The target was a SnoaL-like domain protein from Variibacter gotjawalensis.

Target sequence: MPSRTRVEEFIAVVLSGRHDEAIERFYAEDASMQENLNPPRVGRDLLATQERATMAKYARIDTELRGPIFIEGDIVVINWLFRFTDAEGTSFTIDEIAYQQWQGDLIHRERFYYDPGQVKKK

Starting minibinder: MTEEELLAAIDEAMAELEALIEEAERRGGDGGSSAEDLSAEELAYLAWQYLFENRPEVYADFKYLFTYEEFVEYFRAR

Structure prediction before any mutation:
């Protein structure tokens, strides 16, 4: 079970915008992430590499924690708000729920729930 | 990345995937499986996994533009 302090440590790293560091420090080597109903993505090193590519693509990524953190045993639930802004100032926002299953002090499985329509430009 | 650039990157990844499938056929000796023999759904799944494993910069944008179901429909429309 993760301690609340450990979970708050994870959240602080994500809020700082160091999303790749959060993956490297807080995810199991065989961790998976799943967006909605998409096939799960597996492998911490691949996930971190992908996150670094995303971070390099955008001029800024603003990260907010929305509402309380829910912790029940090995399960952690977090509502994130991310705003991605490109070099030309165009942005989109992802308001999502992260449902995490921890093993000890590391996240082993994570599923994100969000409306995909948030990304589509008008 | 624009949608046009993303689709071009997906087409490039598909060519790489098809080449790998053809190479595996030559080495494996069983000529029964080729990219042409796979259903749209099978190709979509393999391409999705290929993009995640081999083209993380493309996948990072791609996951925001398409749901998996829309990605599968792209292959059905080919």
């Amino acid at each position: 079970m993760p301690s609340r302090t450990r979970v708050e440590e994870f959240i602080a790293v994500v809020l700082s915008g160091r999303h790749d560091e959060a993956i490297e420090r807080f995810y199991a080597e065989d961790a998976s992430m799943q967006e909605n109903l998409n096939p799960p993505r597996v492998g911490r090193d691949l996930l971190a590499t992908q996150e670094r590519a995303t971070m390099a693509k955008y001029a800024r990524i603003d990260t907010e924690l929305r509402g309380p953190i829910f912790i029940e045993g090995d399960i952690v639930v977090i509502n994130w708000l991310f705003r991605f802004t490109d070099a030309e100032g165009t942005s989109f926002t992802i308001d999502e729920i992260a449902y995490q299953q921890w093993q000890g002090d590391l996240i082993h499985r994570e599923r994100f729930y969000y409306d995909p329509g948030q990304v589509k430009k008008k | 990345m624009t949608e046009e650039e993303l689709l071009a990157a997906i087409d490039e990844a598909m060519a790489e995937l098809e080449a790998l499938i053809e190479e595996a056929e030559r080495r494996g000796g069983d000529g029964g499986s080729s990219a042409e023999d796979l259903s749209a759904e099978e190709l979509a799944y393999l391409a999705w996994q290929y993009l995640f494993e081999n083209r993380p910069e493309v996948y990072a944008d791609f996951k925001y533009l398409f749901t998996y179901e829309e990605f599968v429909e792209y292959f059905r429309a080919r």

Every structure and binding outcome below was computed rather than measured, with designs ranked by their predicted interfaces.

The first mutant combined Gln49Met, Phe52Glu and Tyr59His, and it ranked lower than the starting design. No reliable binding pose emerged. In the binder's second helix, Phe52 had rested against target Arg41, Val42, Leu46, Leu47 and Gln50, while Tyr59 in the third helix had met Arg41 and Gln50. Putting a charge against that partly greasy patch was a plausible cause, though the three changes could not be separated.

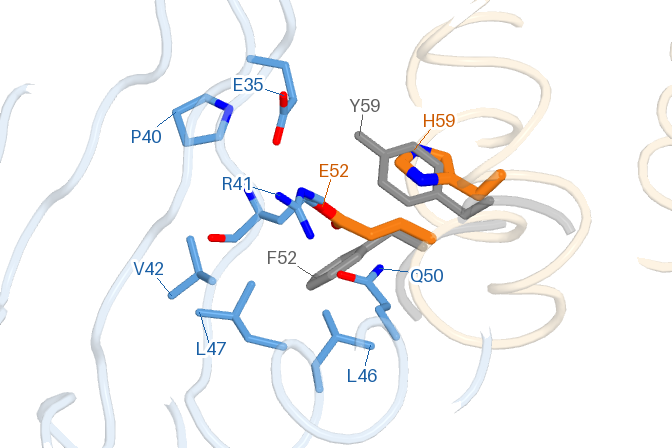
Phe52Glu and Tyr59His near target Arg41, Leu46, Leu47 and Gln50, with old side chains gray, new ones orange and target residues blue. The close-ups each come from a single predicted structure, whose polar contacts are dashed; some don't hold up in repeat predictions, and the text doesn't count them.

Ala60Leu, Lys63Gln and Tyr64Met together left predicted affinity about the same. Leu60 touched target Tyr58 instead of Thr54, and Gln63 replaced a positive charge near target Arg41 with hydrogen bonds to Asn38 and Tyr114. In the following loop, Met64 kept the tyrosine's contacts with target Phe92 and Val119, lost Ile94 and made a backbone hydrogen bond to Lys121. Gains and losses may have cancelled, and the starting sequence remained the working design.

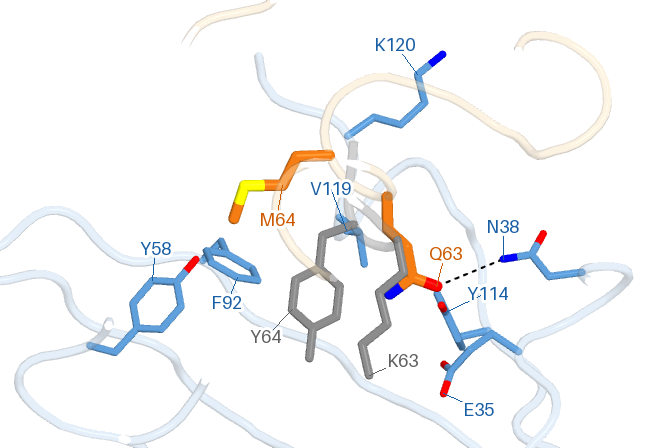
Tyr64Met and Lys63Gln with target Asn38, Phe92, Tyr114 and Val119.

Trp48Tyr, in the second helix, ranked far higher and became the working design. The tryptophan had lain against Asn38 and Pro39 in a target loop, whereas the tyrosine's only clear contact was Pro39. A smaller ring with a polar tip may have suited that loop better, but the contacts alone did not explain so large a gain.

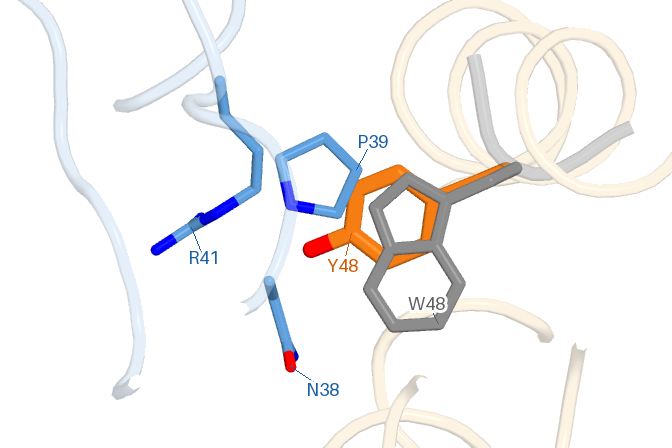
Trp48Tyr beside target Asn38, Pro39 and Arg41.

With Ala60Val, predicted affinity was lower. The alanine, in the third helix, had only grazed target Gln50, Ala53, Thr54 and Lys57. Valine sat more firmly against the last three, and binder Tyr48 gained contacts too, yet none of this paid off. Valine's branching close to the backbone is unfavorable in helices, which may have mattered.

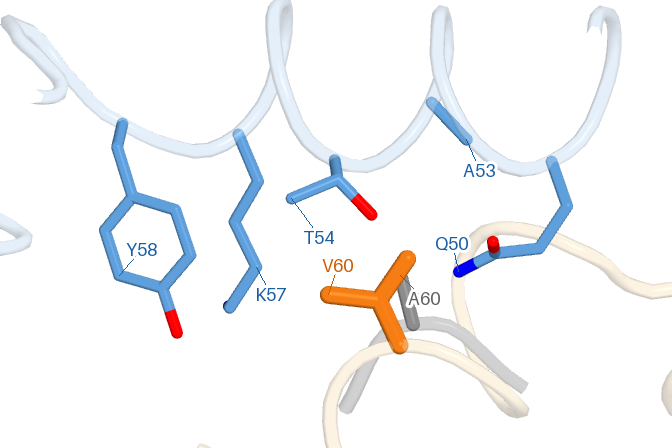
Ala60Val facing target Gln50, Ala53, Thr54 and Lys57.

Pro56Arg also ranked lower than the working design. Proline, at the start of the third helix, had leaned on target Gln50. Arginine kept that contact, reached Thr49 and made a backbone hydrogen bond to Gln50, so lost contacts were not the explanation. Proline's rigidity may have helped set up the helix.

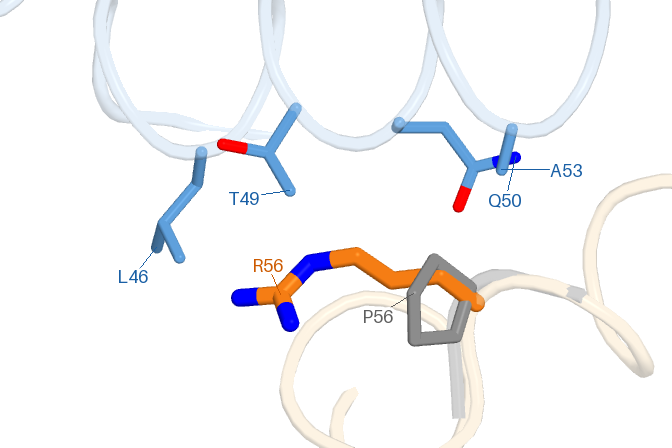
Pro56Arg near target Thr49 and Gln50.

Lys63Glu made no appreciable difference to the ranking and was not kept at this point. The lysine had sat near target Arg41, one positive charge beside another, and the glutamate instead hydrogen-bonded to target Thr54. Apparently that repulsion had cost little, or the new charge brought costs of its own.

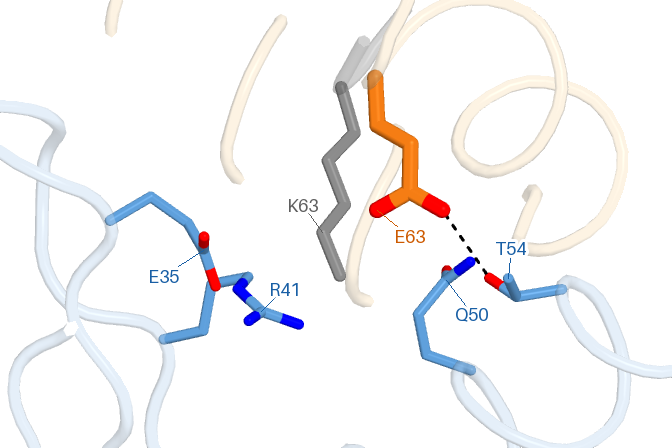
Lys63Glu among target Glu35, Arg41, Gln50 and Thr54.

Ala60His lowered predicted affinity. Where alanine had made only light contact, histidine reached target Thr54, Tyr58 and Phe84 and hydrogen-bonded to Tyr58. New polar contacts appeared elsewhere, but binder Phe52 lost target Leu47, Asp61 lost its packing against target Lys57, and Tyr64 lost target Phe84. The ring seemed to gain its contacts at its neighbors' expense. Neither larger residue tried alone at position 60 had matched alanine, although leucine had been tolerated alongside other changes.

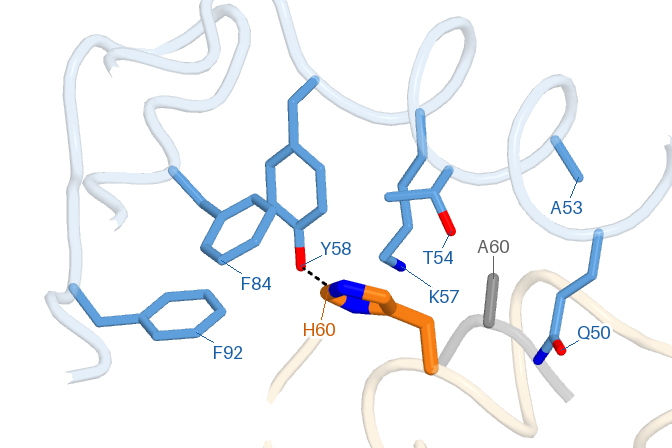
Ala60His with target Thr54, Lys57, Tyr58 and Phe84.

The mutant carrying Asp61Glu ranked higher and became the new working design. Both acids lay against target Lys57 and formed a salt bridge with it. The differences were nearby, where binder Pro56 gained contact with target Thr49 and Ala60 with target Ala53. Glutamate's extra methylene and greater liking for helices may have let the third helix settle more comfortably while keeping the charge pair.

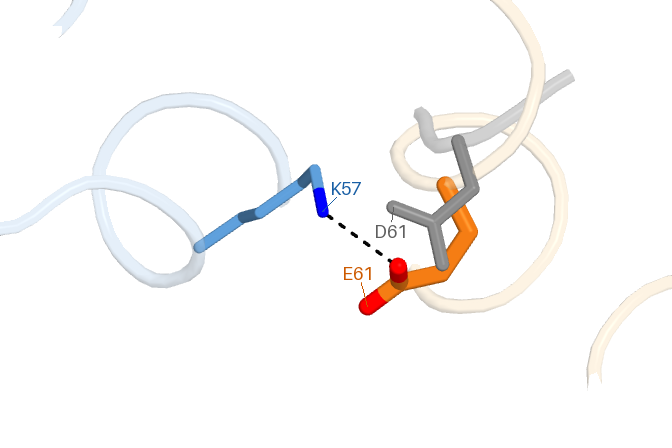
Asp61Glu beside target Lys57.

Combining Glu53Arg, Lys63Glu and Tyr64Glu gave far lower predicted affinity, and the binder could not be placed with confidence. Glu53 had only brushed target Leu46, and Lys63Glu had been neutral alone. Tyr64, however, had nestled against target Phe84, Phe92, Ile94 and Val119. Charging that hydrophobic contact was the likeliest problem, although this mutant did not isolate it.

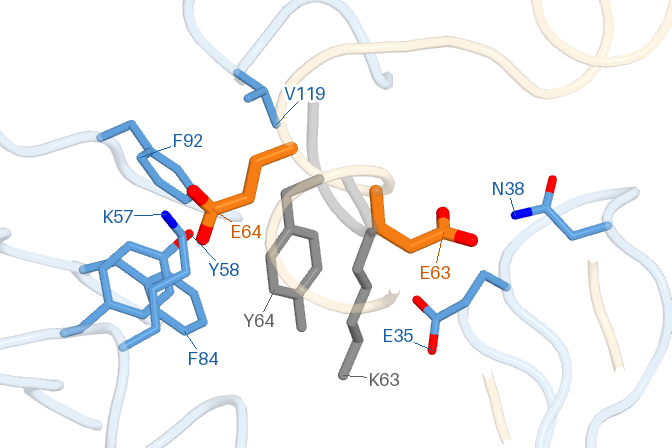
Tyr64Glu and Lys63Glu laid onto the earlier design's pose, near target Glu35, Phe84, Phe92 and Val119.

Tyr68Phe, in the fourth helix, ranked lower. Both rings lay against target Asn38 and Pro39, and the phenylalanine version also made a backbone hydrogen bond to Asn38. The contacts offered no reason for the drop, though the missing hydroxyl may have mattered for solvation or the binder's own structure.

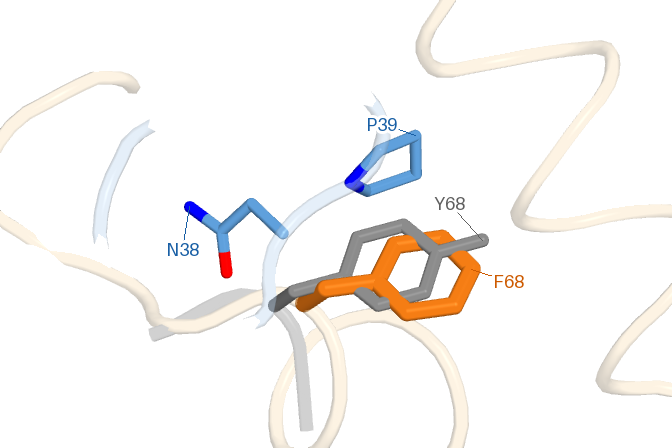
Tyr68Phe against target Asn38 and Pro39.

On its own, Tyr64Glu ranked far lower, again without a dependable pose. This change alone was therefore enough to upset the predicted complex. Target Phe84, Phe92, Ile94 and Val119 offered a nonpolar surface for an aromatic ring, and a carboxylate there would probably have shed water with little in return.

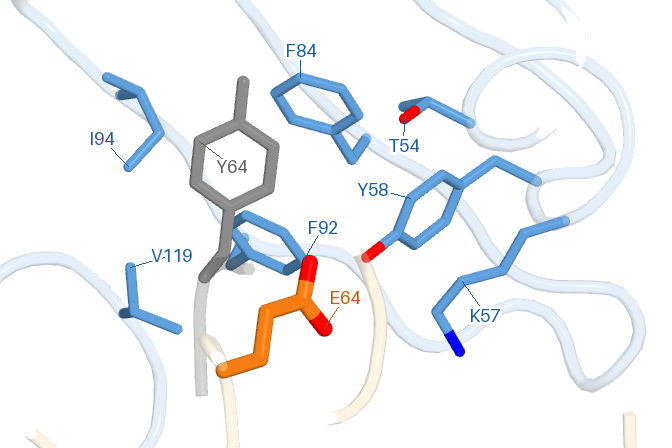
Tyr64Glu laid onto the earlier design's pose, beside target Phe84, Phe92, Ile94 and Val119.

Predicted affinity rose with Arg55Lys, Lys63Glu and Leu65Thr, and all three entered the working design. Loop position 55 had no consistent target contact with either residue. Glu63 again traded the like charge near target Arg41 for a hydrogen bond to Thr54, and loop position 65 went from grazing target Val119 to grazing Lys120. Binder Tyr48 gained contact with target Arg41, while Thr67 lost target Pro116. Since Lys63Glu had been neutral in an earlier background, no single change could take the credit.

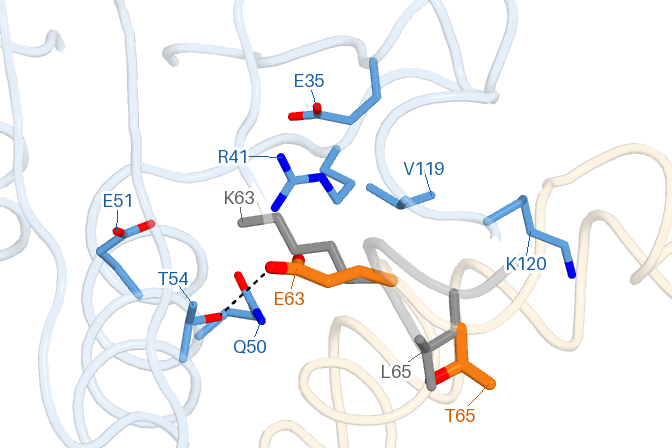
Lys63Glu and Leu65Thr near target Arg41, Thr54, Val119 and Lys120.

The mutant with Ala19Val, Phe62Leu and Tyr64Glu ranked far below this working design. Positions 19 and 62, in the first and third helices, made no lasting target contact before or after. Glu64 abandoned the hydrophobic cluster for a salt bridge with target Lys57 and a hydrogen bond to Tyr58. Meanwhile binder Glu61 lost its packing against Lys57, Ala60 lost target Ala53, and Glu63 came close to the like charge of target Glu35.

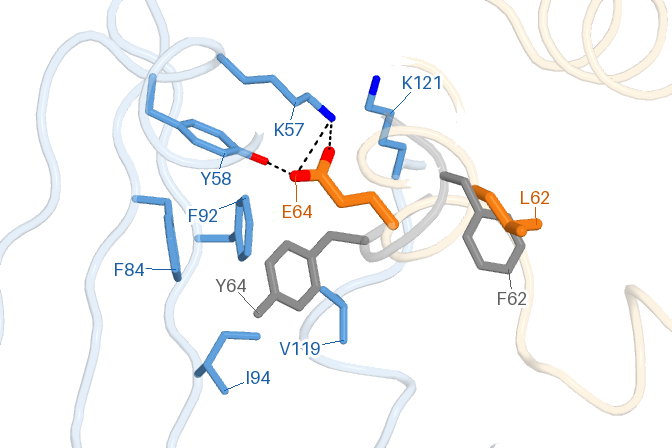
Tyr64Glu and Phe62Leu with target Lys57, Tyr58, Phe84 and Phe92.

Tyr64Glu alone in the same background lowered predicted affinity, though less steeply. Glutamate again paired with target Lys57 and Tyr58, keeping only Val119 of the tyrosine's hydrophobic partners, and binder Ala60 and Glu61 lost the same contacts. The new polar bonds apparently could not replace the buried ring. The milder drop suggested that Ala19Val, Phe62Leu or both had added a cost, perhaps within the binder's fold.

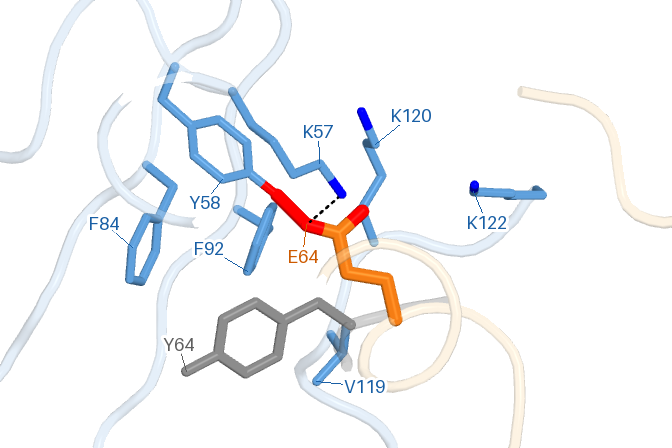
Tyr64Glu near target Lys57, Tyr58, Phe92 and Val119.

For Tyr59Glu, predicted affinity was far lower. The tyrosine had lain against target Arg41 and Gln50 and hydrogen-bonded to Arg41. Glutamate might have been expected to pair with that arginine, but it kept only the Gln50 contact, and binder Glu63 ended up near target Glu35. The ring's reach and flat face seemed more valuable here than an opposite charge.

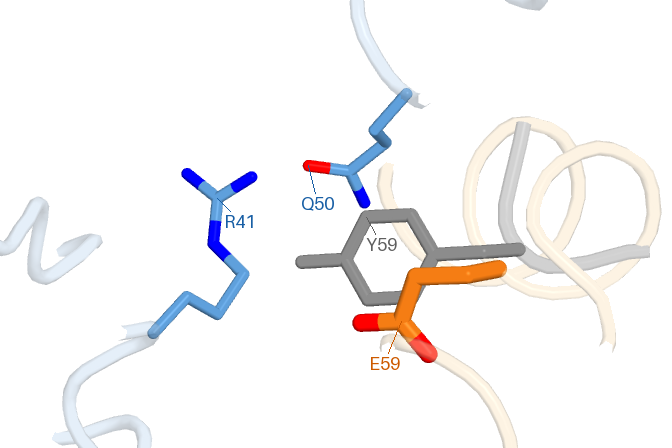
Tyr59Glu beside target Arg41 and Gln50.

Gln49Trp ranked far lower than the working design. From the second helix, the glutamine had hydrogen-bonded to the backbone of target Pro40, whereas tryptophan found no stable target contact. An exposed backbone carbonyl needs a well-placed donor, which the flexible amide could probably supply more easily than a bulky indole.

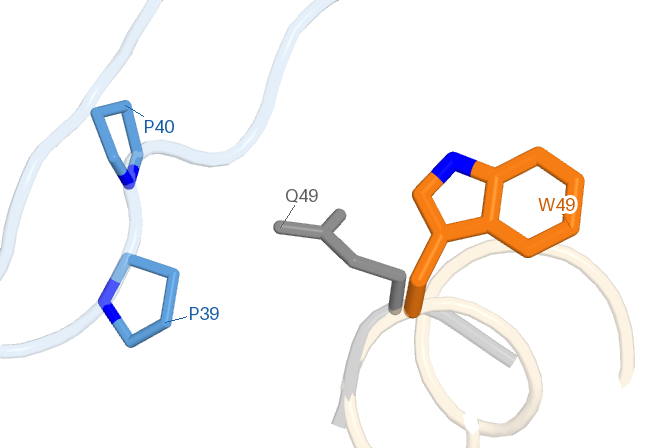
Gln49Trp next to target Pro39 and Pro40.

The best design overall carried Trp48Tyr, Arg55Lys, Asp61Glu, Lys63Glu and Leu65Thr. It ranked far higher than the start and had a confidently predicted interface.

Final sequence: MTEEELLAAIDEAMAELEALIEEAERRGGDGGSSAEDLSAEELAYLAYQYLFENKPEVYAEFEYTFTYEEFVEYFRAR

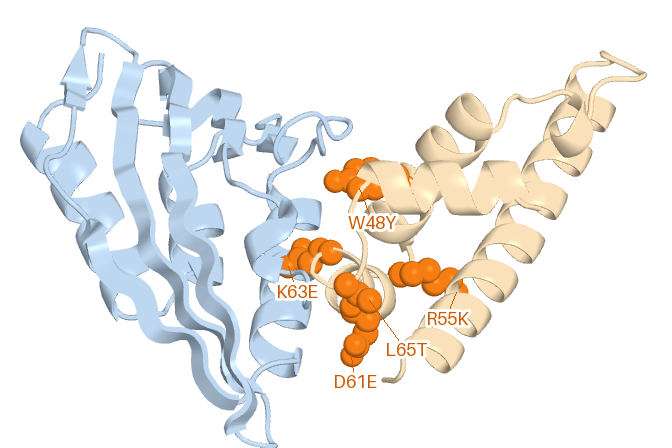
The final complex, with the target pale blue, the binder pale orange and side chains that differ from the start as orange spheres.

For this target, the predictions favored a binder that used aromatic rings at three sites. Tyr45, Tyr48 and Tyr68 lined the target loop around Asn38 and Pro39, with tyrosine preferred to tryptophan at 48 and to phenylalanine at 68. Phe52 and Tyr59 covered target Arg41 and the helix bearing Leu46, Leu47 and Gln50, although Phe52 was never changed alone. Tyr64 sat against target Phe84, Phe92, Ile94 and Val119.

Around those rings, the predictions favored glutamine at binder position 49 for the target's Pro40 backbone, proline at 56, a small alanine at 60 and glutamate at 61 opposite target Lys57. Position 63 tolerated several polar residues. They disfavored acids at 59 and 64, tryptophan at 49, arginine at 56, and valine or histidine at 60, even when the replacement made new contacts.